The target was an anti-sigma factor antagonist from Deferribacter, or possibly one domain of that protein. The binding site lay mostly on helices and adjoining loops, and mixed nonpolar surface with basic and acidic side chains.

Target sequence: MDILRKEENGIITFKVNSLRIDASVVGELKDVVVKDIVEGAKIILDLNNVEYMDSTSLSVLVFFYKEAKQKGAIFKIVTNNDKVLSIFITTGLIRALEIVKDYDEAVKEILEGS

Starting antibody Fv: VH: QVQLVQSGAEVKKPGESVKVSCKASGYTIEYSLMHWVRQAPGQGLEWMGWIIAGFDFEQYNEKFKGRVTITADKSTSTAYMELSSLRSEDTAVYYCARDHDDTEYWGQGTTVTVSS VL: DIQMTQSPSSLSASVGDRVTITCKASQNIYNYLAWYQQKPGKAPKLLISSASTLQSGVPSRFSGSGSGTDFTLTISSLQPEDFATYFCQQDRRSTYTFGQGTKVEIK

In silico complex, binder last:
């Protein structure tokens, strides 16, 4: 799985450059991202290139959100991909997770103390 | 035809607990958001929390944290809201609501009366 | 917490009038705003989601507008069945907050 990590303005961004995330590969994503979910962390998971996620991979997003909340960290998801957004709508996650369509808006929300 | 059917009215004393059920009839689905809202007599709506049963994922209004527990039975499409350490100000109608296929369904409401 | 303030708290209008209800959020909620109608003794009914999206079966005389912090529900020509209390609700950040409600009465 191709995952790019960058850190700017105290925000860590993980960009997933794969078209799909499923149970066969989501463990790698979990291991990479969870290391940075520490107290006060500010994390963006960029899924703009992702077009499909299965239920196992969606559960990992829930895990990241729960870990961040427990540690007083911020975890946001960025995507404007209609296929993944439709999955978030169908599963109810669009109303439960912090999903933002625009990366710069997500950064702004984090820097304003959301 | 989708319905949310809630358990019947309850009368409680301060310090007791209440558990309200909310069952969807006509289908089973574990990946939808079920939320709970209450309304005190003559007052507005107040969000209590939500659950997505398929992810064991719940969120509570901080006002109720420590007193409210929202659970679900995925096999029966039934959600439960339990409110503990009841006070007279918890007297309200309690509603469940669920999103399904871009439609929002509401239960009929459950009246809980807390009086000494 | 994101607080929602509605104006007015109540209003009286005649059948056929244009009715406007406003809702102000304490911080930017983008378009994460819903409008509900509630009649006495009934559960709330979702009218509008995402600030402006009319729900199926809702009459076209209802419309929503706004983004950011300032939102408006408009009833273009009030009908007798529109007697109700109207609530705005935000659902940004996975927590939800309702406005205090606006009661619409016929003169």
């Amino acid at each position: 799985m191709d995952i790019l990590r960058k850190e700017e303005n105290g925000i860590i961004t993980f960009k997933v450059n794969s078209l799909r995330i499923d149970a066969s590969v989501v463990g790698e994503l979990k291991d990479v991202v969870v290391k940075d979910i520490v107290e006060g962390a500010k994390i963006i998971l960029d899924l703009n290139n992702v077009e499909y996620m299965d239920s196992t991979s969606l559960s990992v997003l829930v895990f990241f959100y729960k870990e961040a909340k427990q540690k007083g960290a911020i975890f946001k998801i960025v995507t404007n991909n209609d296929k993944v957004l439709s999955i978030f709508i169908t599963t109810g996650l669009i109303r439960a997770l912090e999903i933002v369509k625009d990366y710069d808006e997500a950064v702004k929300e984090i820097l304003e103390g959301s | 035809q989708v319905q949310l059917v809630q358990s019947g009215a309850e009368v409680k004393k301060p310090g007791e607990s209440v558990k309200v059920s909310c069952k969807a009839s006509g289908y089973t689905i574990e990946y939808s958001l079920m939320h709970w809202v209450r309304q005190a007599p003559g007052q507005g709506l107040e969000w209590m929390g939500w659950i997505i049963a398929g992810f064991d994922f719940e969120q509570y209004n901080e006002k109720f944290k420590g007193r409210v527990t929202i659970t679900a039975d995925k096999s029966t499409s039934t959600a439960y809201m339990e409110l503990s350490s009841l006070r007279s100000e918890d007297t309200a109608v309690y509603y469940c609501a669920r999103d399904h296929d871009d439609t929002e369904y509401w239960g009929q409401g459950t009246t809980v009366t807390v009086s000494s | 917490d994101i607080q929602m303030t509605q104006s007015p708290s109540s209003l009286s209008a005649s059948v056929g009038d244009r009715v406007t209800i406003t809702c102000k959020a304490s911080q930017n909620i983008y378009n994460y705003l819903a409008w509900y109608q509630q009649k006495p003794g009934k559960a709330p009914k979702l009218l509008i989601s995402s600030a402006s999206t009319l729900q199926s079966g809702v009459p076209s005389r209802f419309s929503g507008s706004g983004s950011g912090t300032d939102f408006t529900l408009t009833i273009s020509s009030l009908q007798p069945e529109d007697f109700a209390t109207y609530f705005c609700q935000q659902d940004r950040r996975s927590t939800y907050t309702f406005g205090q409600g606006t009661k619409v009465e016929i003169k």

Residues are numbered sequentially along each chain. Antibody residues are marked VH or VL, and unmarked ones belong to the target. All structures and binding outcomes here were computed, not measured. Each candidate was built on, and compared with, the best design so far, called the baseline.

The first candidate combined two CDR-L3 swaps, VL Asp91His and VL Ser94Thr. The aspartate had formed a salt bridge with Arg95, while the serine had hydrogen-bonded to Tyr65 and the Ala96 backbone. The pair outperformed the starting design in silico and became the baseline. The histidine only grazed Arg95. The threonine kept the Tyr65 bond, lost the backbone bond and packed against Ala96 and Leu97. Its extra methyl group may have helped, but neither swap was tested alone.

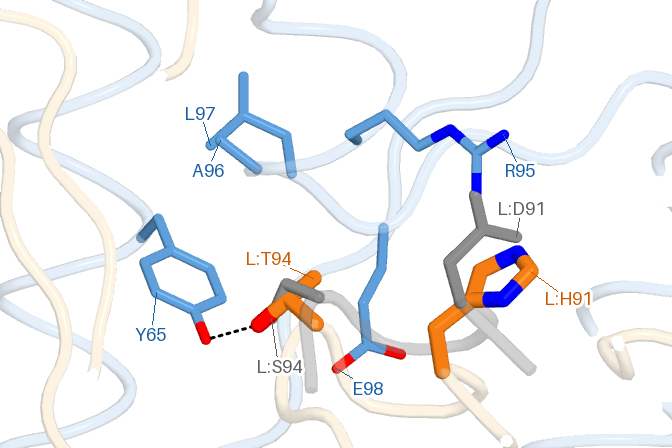
VL Asp91His and Ser94Thr near Tyr65, Arg95, Ala96 and Leu97, with old side chains gray, new ones orange and target residues blue. Here and below, any dashes link polar atoms that lie close in one sampled model; the description keeps to bonds found in a majority of the models.

VH Phe57Ile replaced a CDR-H2 ring that had rested against Val62, Tyr65, Lys66, Leu93, Ala96 and Leu97. This candidate was expected to be a much weaker binder. Isoleucine reached only Val62 and Lys66, suggesting that a smaller, branched side chain could not span this broad patch.

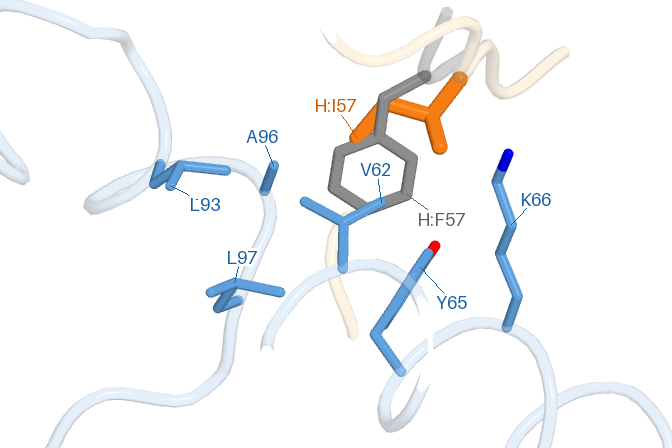
VH Phe57Ile with Val62, Tyr65, Lys66, Leu93, Ala96 and Leu97.

VL Tyr96Trp enlarged a CDR-L3 residue that, in the baseline, merely brushed Arg95. The candidate performed about the same in silico and was not kept. Tryptophan made equally little contact, and gains and losses elsewhere may have canceled out.

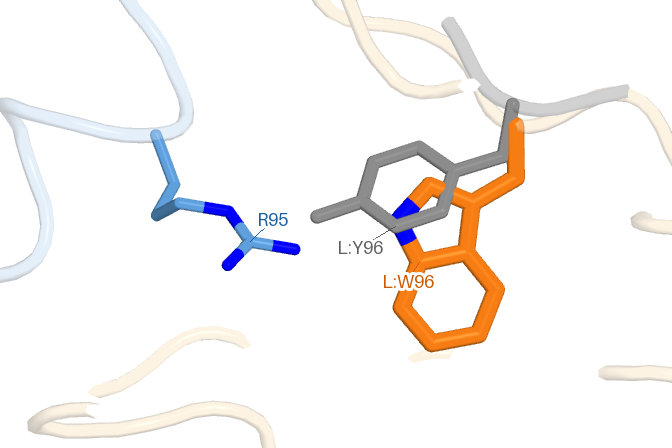
VL Tyr96Trp beside Arg95.

In CDR-L1, VL Tyr30Lys changed a tyrosine that had lain against Glu109. The result was expected to be a stronger binder and became the baseline. Lysine formed salt bridges with Glu105 and Glu109, and VL Arg92 also paired with Glu109. These glutamates sit one helical turn apart, forming an acidic patch that probably suited a flexible cation better than a neutral ring.

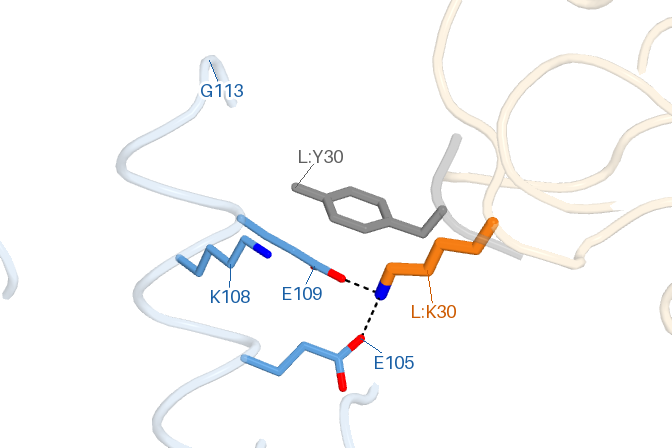
VL Tyr30Lys with Glu105, Lys108, Glu109 and Gly113.

The next candidate joined VH Phe57Leu, at the ring spanning the patch from Val62 to Leu97, with VH Asp99Glu, at a CDR-H3 salt bridge to Arg95. It underperformed in silico. Glutamate preserved the bridge, but leucine, while touching Val62, Tyr65 and Lys66, missed Leu93, Ala96 and Leu97. Lost packing was again the likely cause, although the glutamate could have contributed.

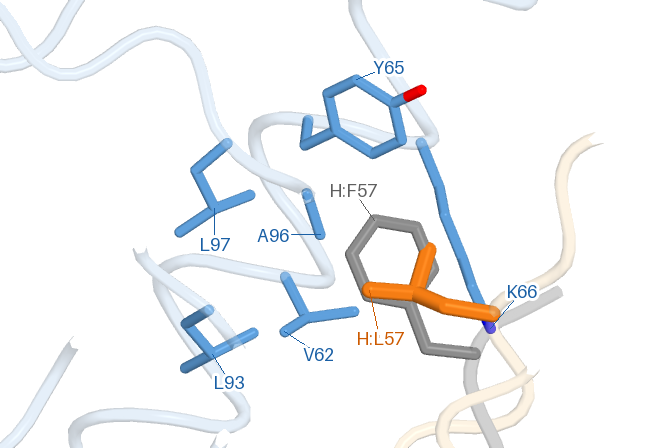
VH Phe57Leu with Val62, Tyr65, Lys66, Leu93, Ala96 and Leu97.

VH Tyr31Lys altered a CDR-H1 residue that had packed against Thr91. A weaker binder was expected. The lysine scarcely met Thr90 and Thr91. These neutral residues offered no charge partner, so the swap apparently gave up the ring's packing for little in return.

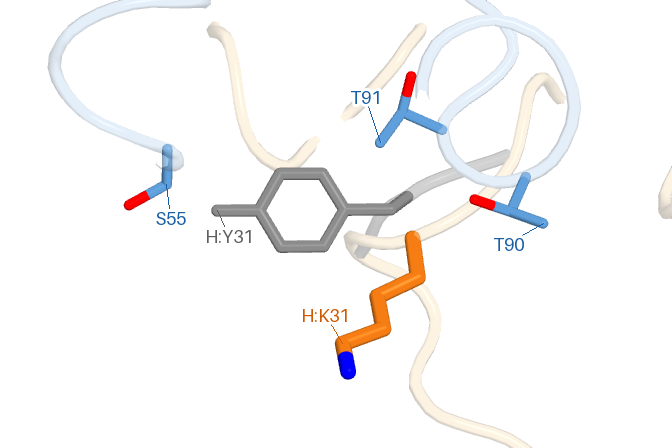
VH Tyr31Lys near Ser55, Thr90 and Thr91.

VL Thr94Trp put a large ring where threonine had bonded to Tyr65 and nestled against Ala96 and Leu97. This candidate underperformed the baseline in silico. Tryptophan lay against Tyr65 and Lys69 instead, without the hydrogen bond. It was probably too bulky for the niche that threonine had occupied.

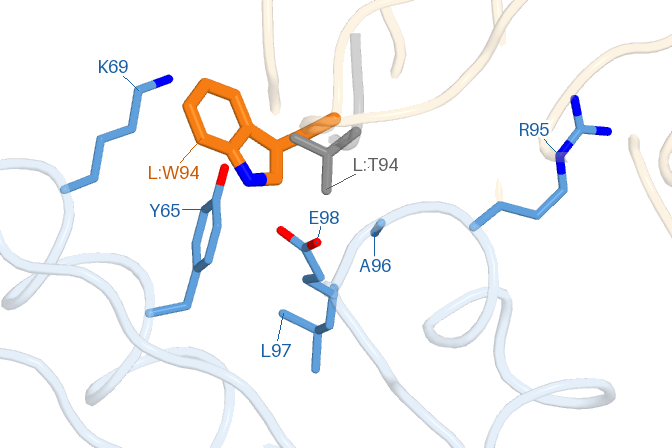
VL Thr94Trp with Tyr65, Lys69 and Arg95 through Glu98.

VH Phe55Tyr was then paired with VH Phe57Ile. VH Phe55 had packed against Leu58, Ser59, Val62, Thr91 and Leu93, next to the patch covered by VH Phe57. In silico, the pair underperformed by a wide margin. Tyrosine kept most of that packing and gained a backbone hydrogen bond with Lys66, but lost Thr91. Isoleucine again missed Leu93, Ala96 and Leu97. Because that swap had been so costly alone, the tyrosine's own effect remained unclear.

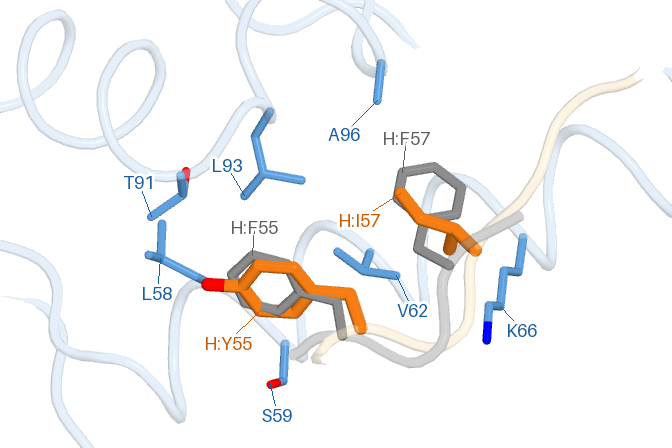
VH Phe55Tyr and Phe57Ile with Leu58, Ser59, Val62, Lys66, Thr91, Leu93 and Ala96.

VH Asp99Leu and VL Thr94Ile made two polar positions hydrophobic. The aspartate had paired with Arg95, and the threonine had bonded to Tyr65 while touching Ala96 and Leu97. The candidate was expected to be a weaker binder. Leucine hardly reached Arg95, which paired with VH Asp101 instead. Isoleucine touched Tyr65 and Ala96 but had no hydroxyl to offer. Either lost polar interaction could have explained the decline.

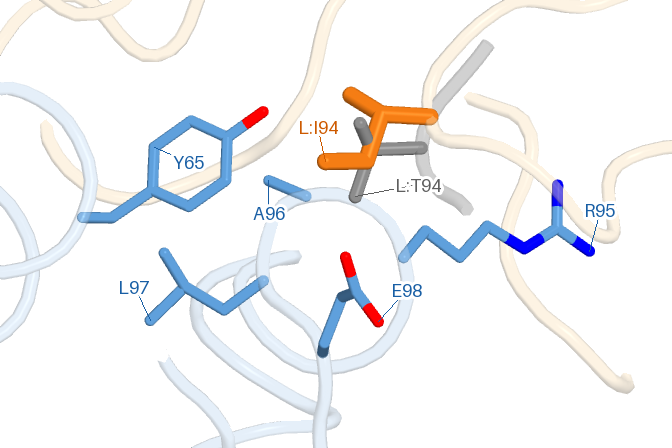
VL Thr94Ile with Tyr65 and Arg95 through Glu98.

VH Phe55His exchanged the ring lying against Leu58, Ser59, Val62, Thr91 and Leu93 for an imidazole. A much weaker binder was expected. Histidine retained only Ser59 and Val62. Although aromatic, it is smaller and more polar, and probably matched this leucine-lined surface poorly.

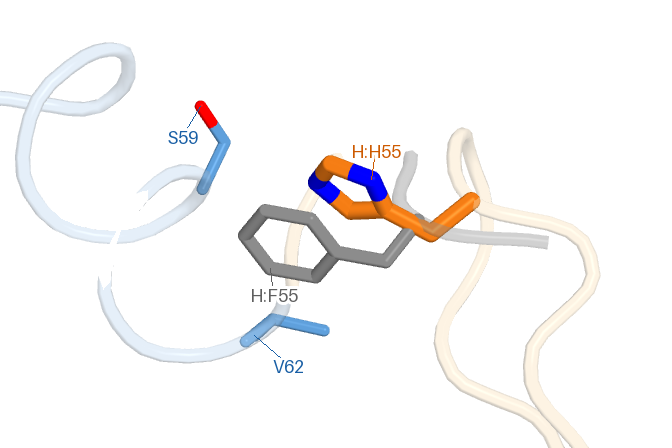
VH Phe55His near Ser59 and Val62, with the old binder laid onto the new pose.

VL Arg93Gln neutralized a CDR-L3 residue that had touched Ser114 and sat near the like charge of Lys76. It underperformed in silico. Glutamine made only glancing contact with Ser114, and hydrogen bonds from VH Gln59 to Lys69 and from VL Thr94 to Tyr65 disappeared. Those losses may have outweighed any relief from repulsion.

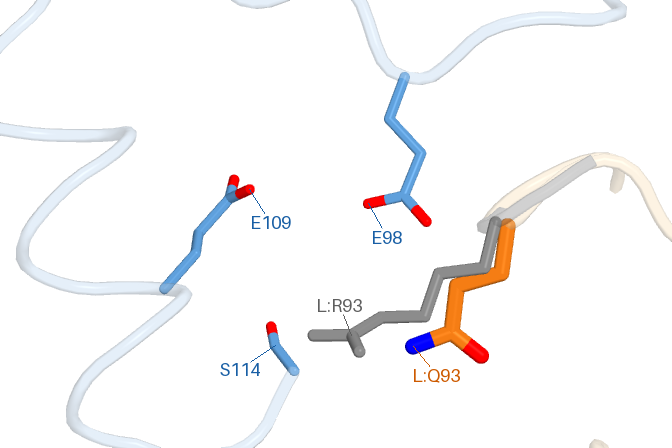
VL Arg93Gln near Glu98, Glu109 and Ser114.

VL Lys30Tyr and VL Arg93Lys came together, changing the lysine that bridged Glu105 and Glu109 and the arginine beside Ser114. This combination was expected to be a weaker binder. The restored tyrosine packed against both glutamates, but the salt bridges there were gone, including that of VL Arg92. VL Lys93 bonded to the backbone of Gly113 and Ser114. Given the earlier result at VL position 30, the lost charge pairing was the likelier cause.

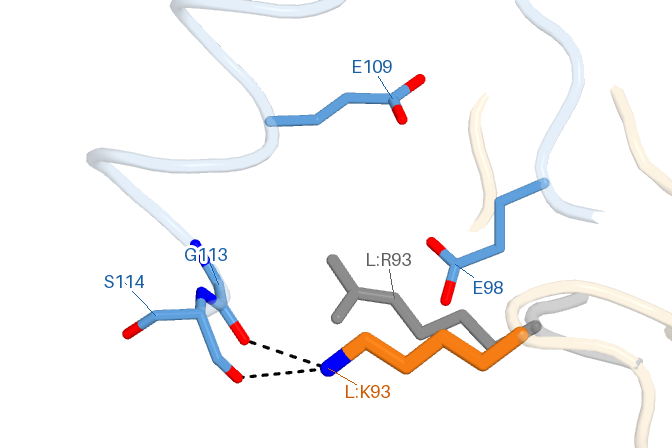
VL Arg93Lys with Glu98, Glu109, Gly113 and Ser114.

VH Ile52Leu moved the branch point of a CDR-H2 side chain that had packed against Gly92 and Leu93. The candidate outperformed the baseline in silico and replaced it. Leucine touched the same residues, while VL His91 gained a hydrogen bond to Arg95 and VH Phe57 lost contact with Leu93. A subtly better fit was possible, but the contacts gave no clear explanation.

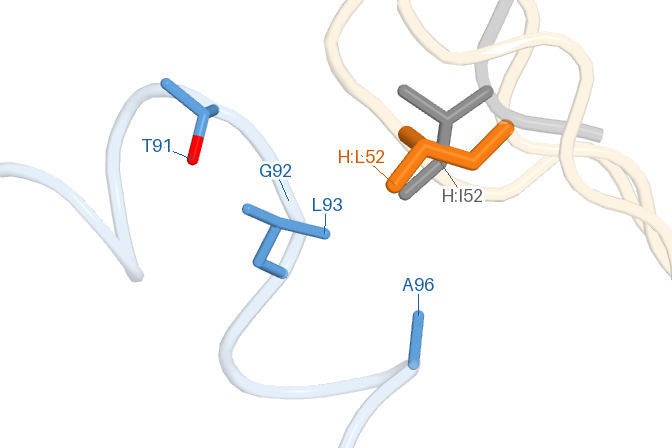
VH Ile52Leu with Thr91, Gly92, Leu93 and Ala96.

VH Leu52Ser and VH Phe55Ile changed both the leucine against Gly92 and Leu93 and the ring that reached Leu58 and Val62. This candidate underperformed severely in silico. Its placement on the target was too uncertain to assign contacts. Shrinking both side chains plausibly removed too much hydrophobic packing, though their separate effects were unknown.

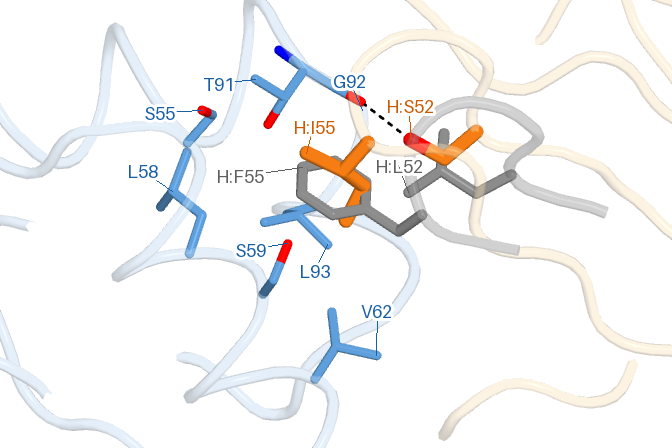
VH Leu52Ser and Phe55Ile near Ser55, Leu58, Ser59, Val62 and Thr91 through Leu93.

VL Asn31Asp added a negative charge at a CDR-L1 position that had made no consistent contact with the target. Expected binding was essentially unchanged, and the baseline stayed. The aspartate found no stable partner either, which probably explained the lack of effect.

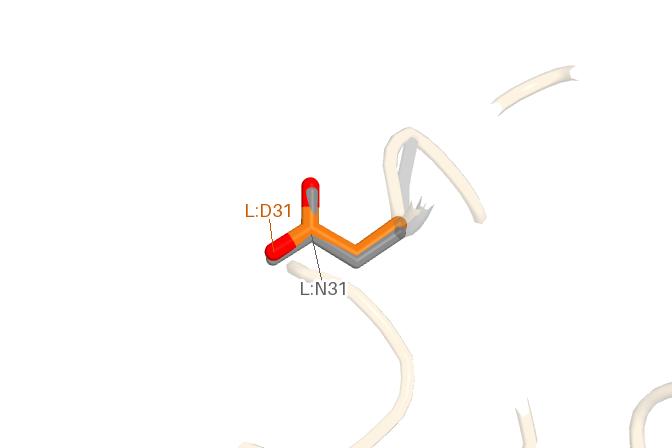
VL Asn31Asp, with no target residue close enough to be drawn.

The best design overall carried VH Ile52Leu together with VL Tyr30Lys, Asp91His and Ser94Thr. It was expected to be a much stronger binder than the starting antibody, and its interface was modeled with confidence.

Final antibody Fv: VH: QVQLVQSGAEVKKPGESVKVSCKASGYTIEYSLMHWVRQAPGQGLEWMGWILAGFDFEQYNEKFKGRVTITADKSTSTAYMELSSLRSEDTAVYYCARDHDDTEYWGQGTTVTVSS VL: DIQMTQSPSSLSASVGDRVTITCKASQNIKNYLAWYQQKPGKAPKLLISSASTLQSGVPSRFSGSGSGTDFTLTISSLQPEDFATYFCQQHRRTTYTFGQGTKVEIK

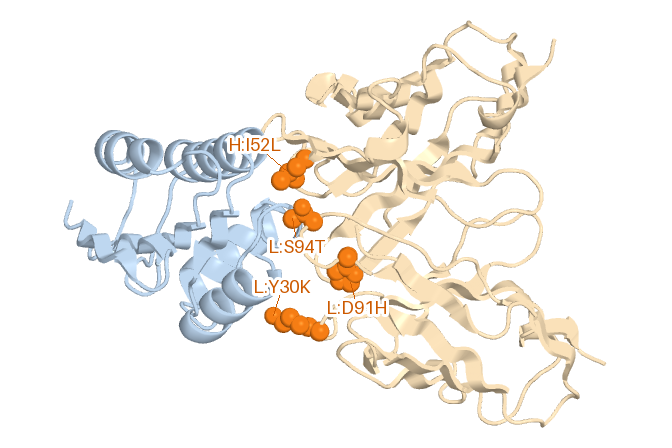
The final complex, with the target pale blue, the antibody pale orange and side chains that differ from the start shown as orange spheres.

For this target, the predictions favored a hydrophobic CDR-H2 center. VH Phe55 and VH Phe57 covered the surface formed by Leu58, Val62, Tyr65, Leu93, Ala96 and Leu97, with leucine preferred over isoleucine at VH position 52, beside Gly92. Around this center, they favored the ring of VH Tyr31 against Thr91, a lysine at VL position 30 facing Glu105 and Glu109, and a small hydroxyl-bearing side chain at VL position 94 for Tyr65. In the best design, Arg95 was held by the acidic VH Asp99 and a hydrogen bond from VL His91, although neither was changed in isolation.

The predictions argued against smaller or more polar replacements for the two phenylalanines, bulk at VL position 94, and lysine at VH position 31, where it had no acidic partner. They also favored keeping VL Arg93 over glutamine despite nearby Lys76, and offered no reward for the swaps at VL positions 31 and 96, which had little or no contact with the target.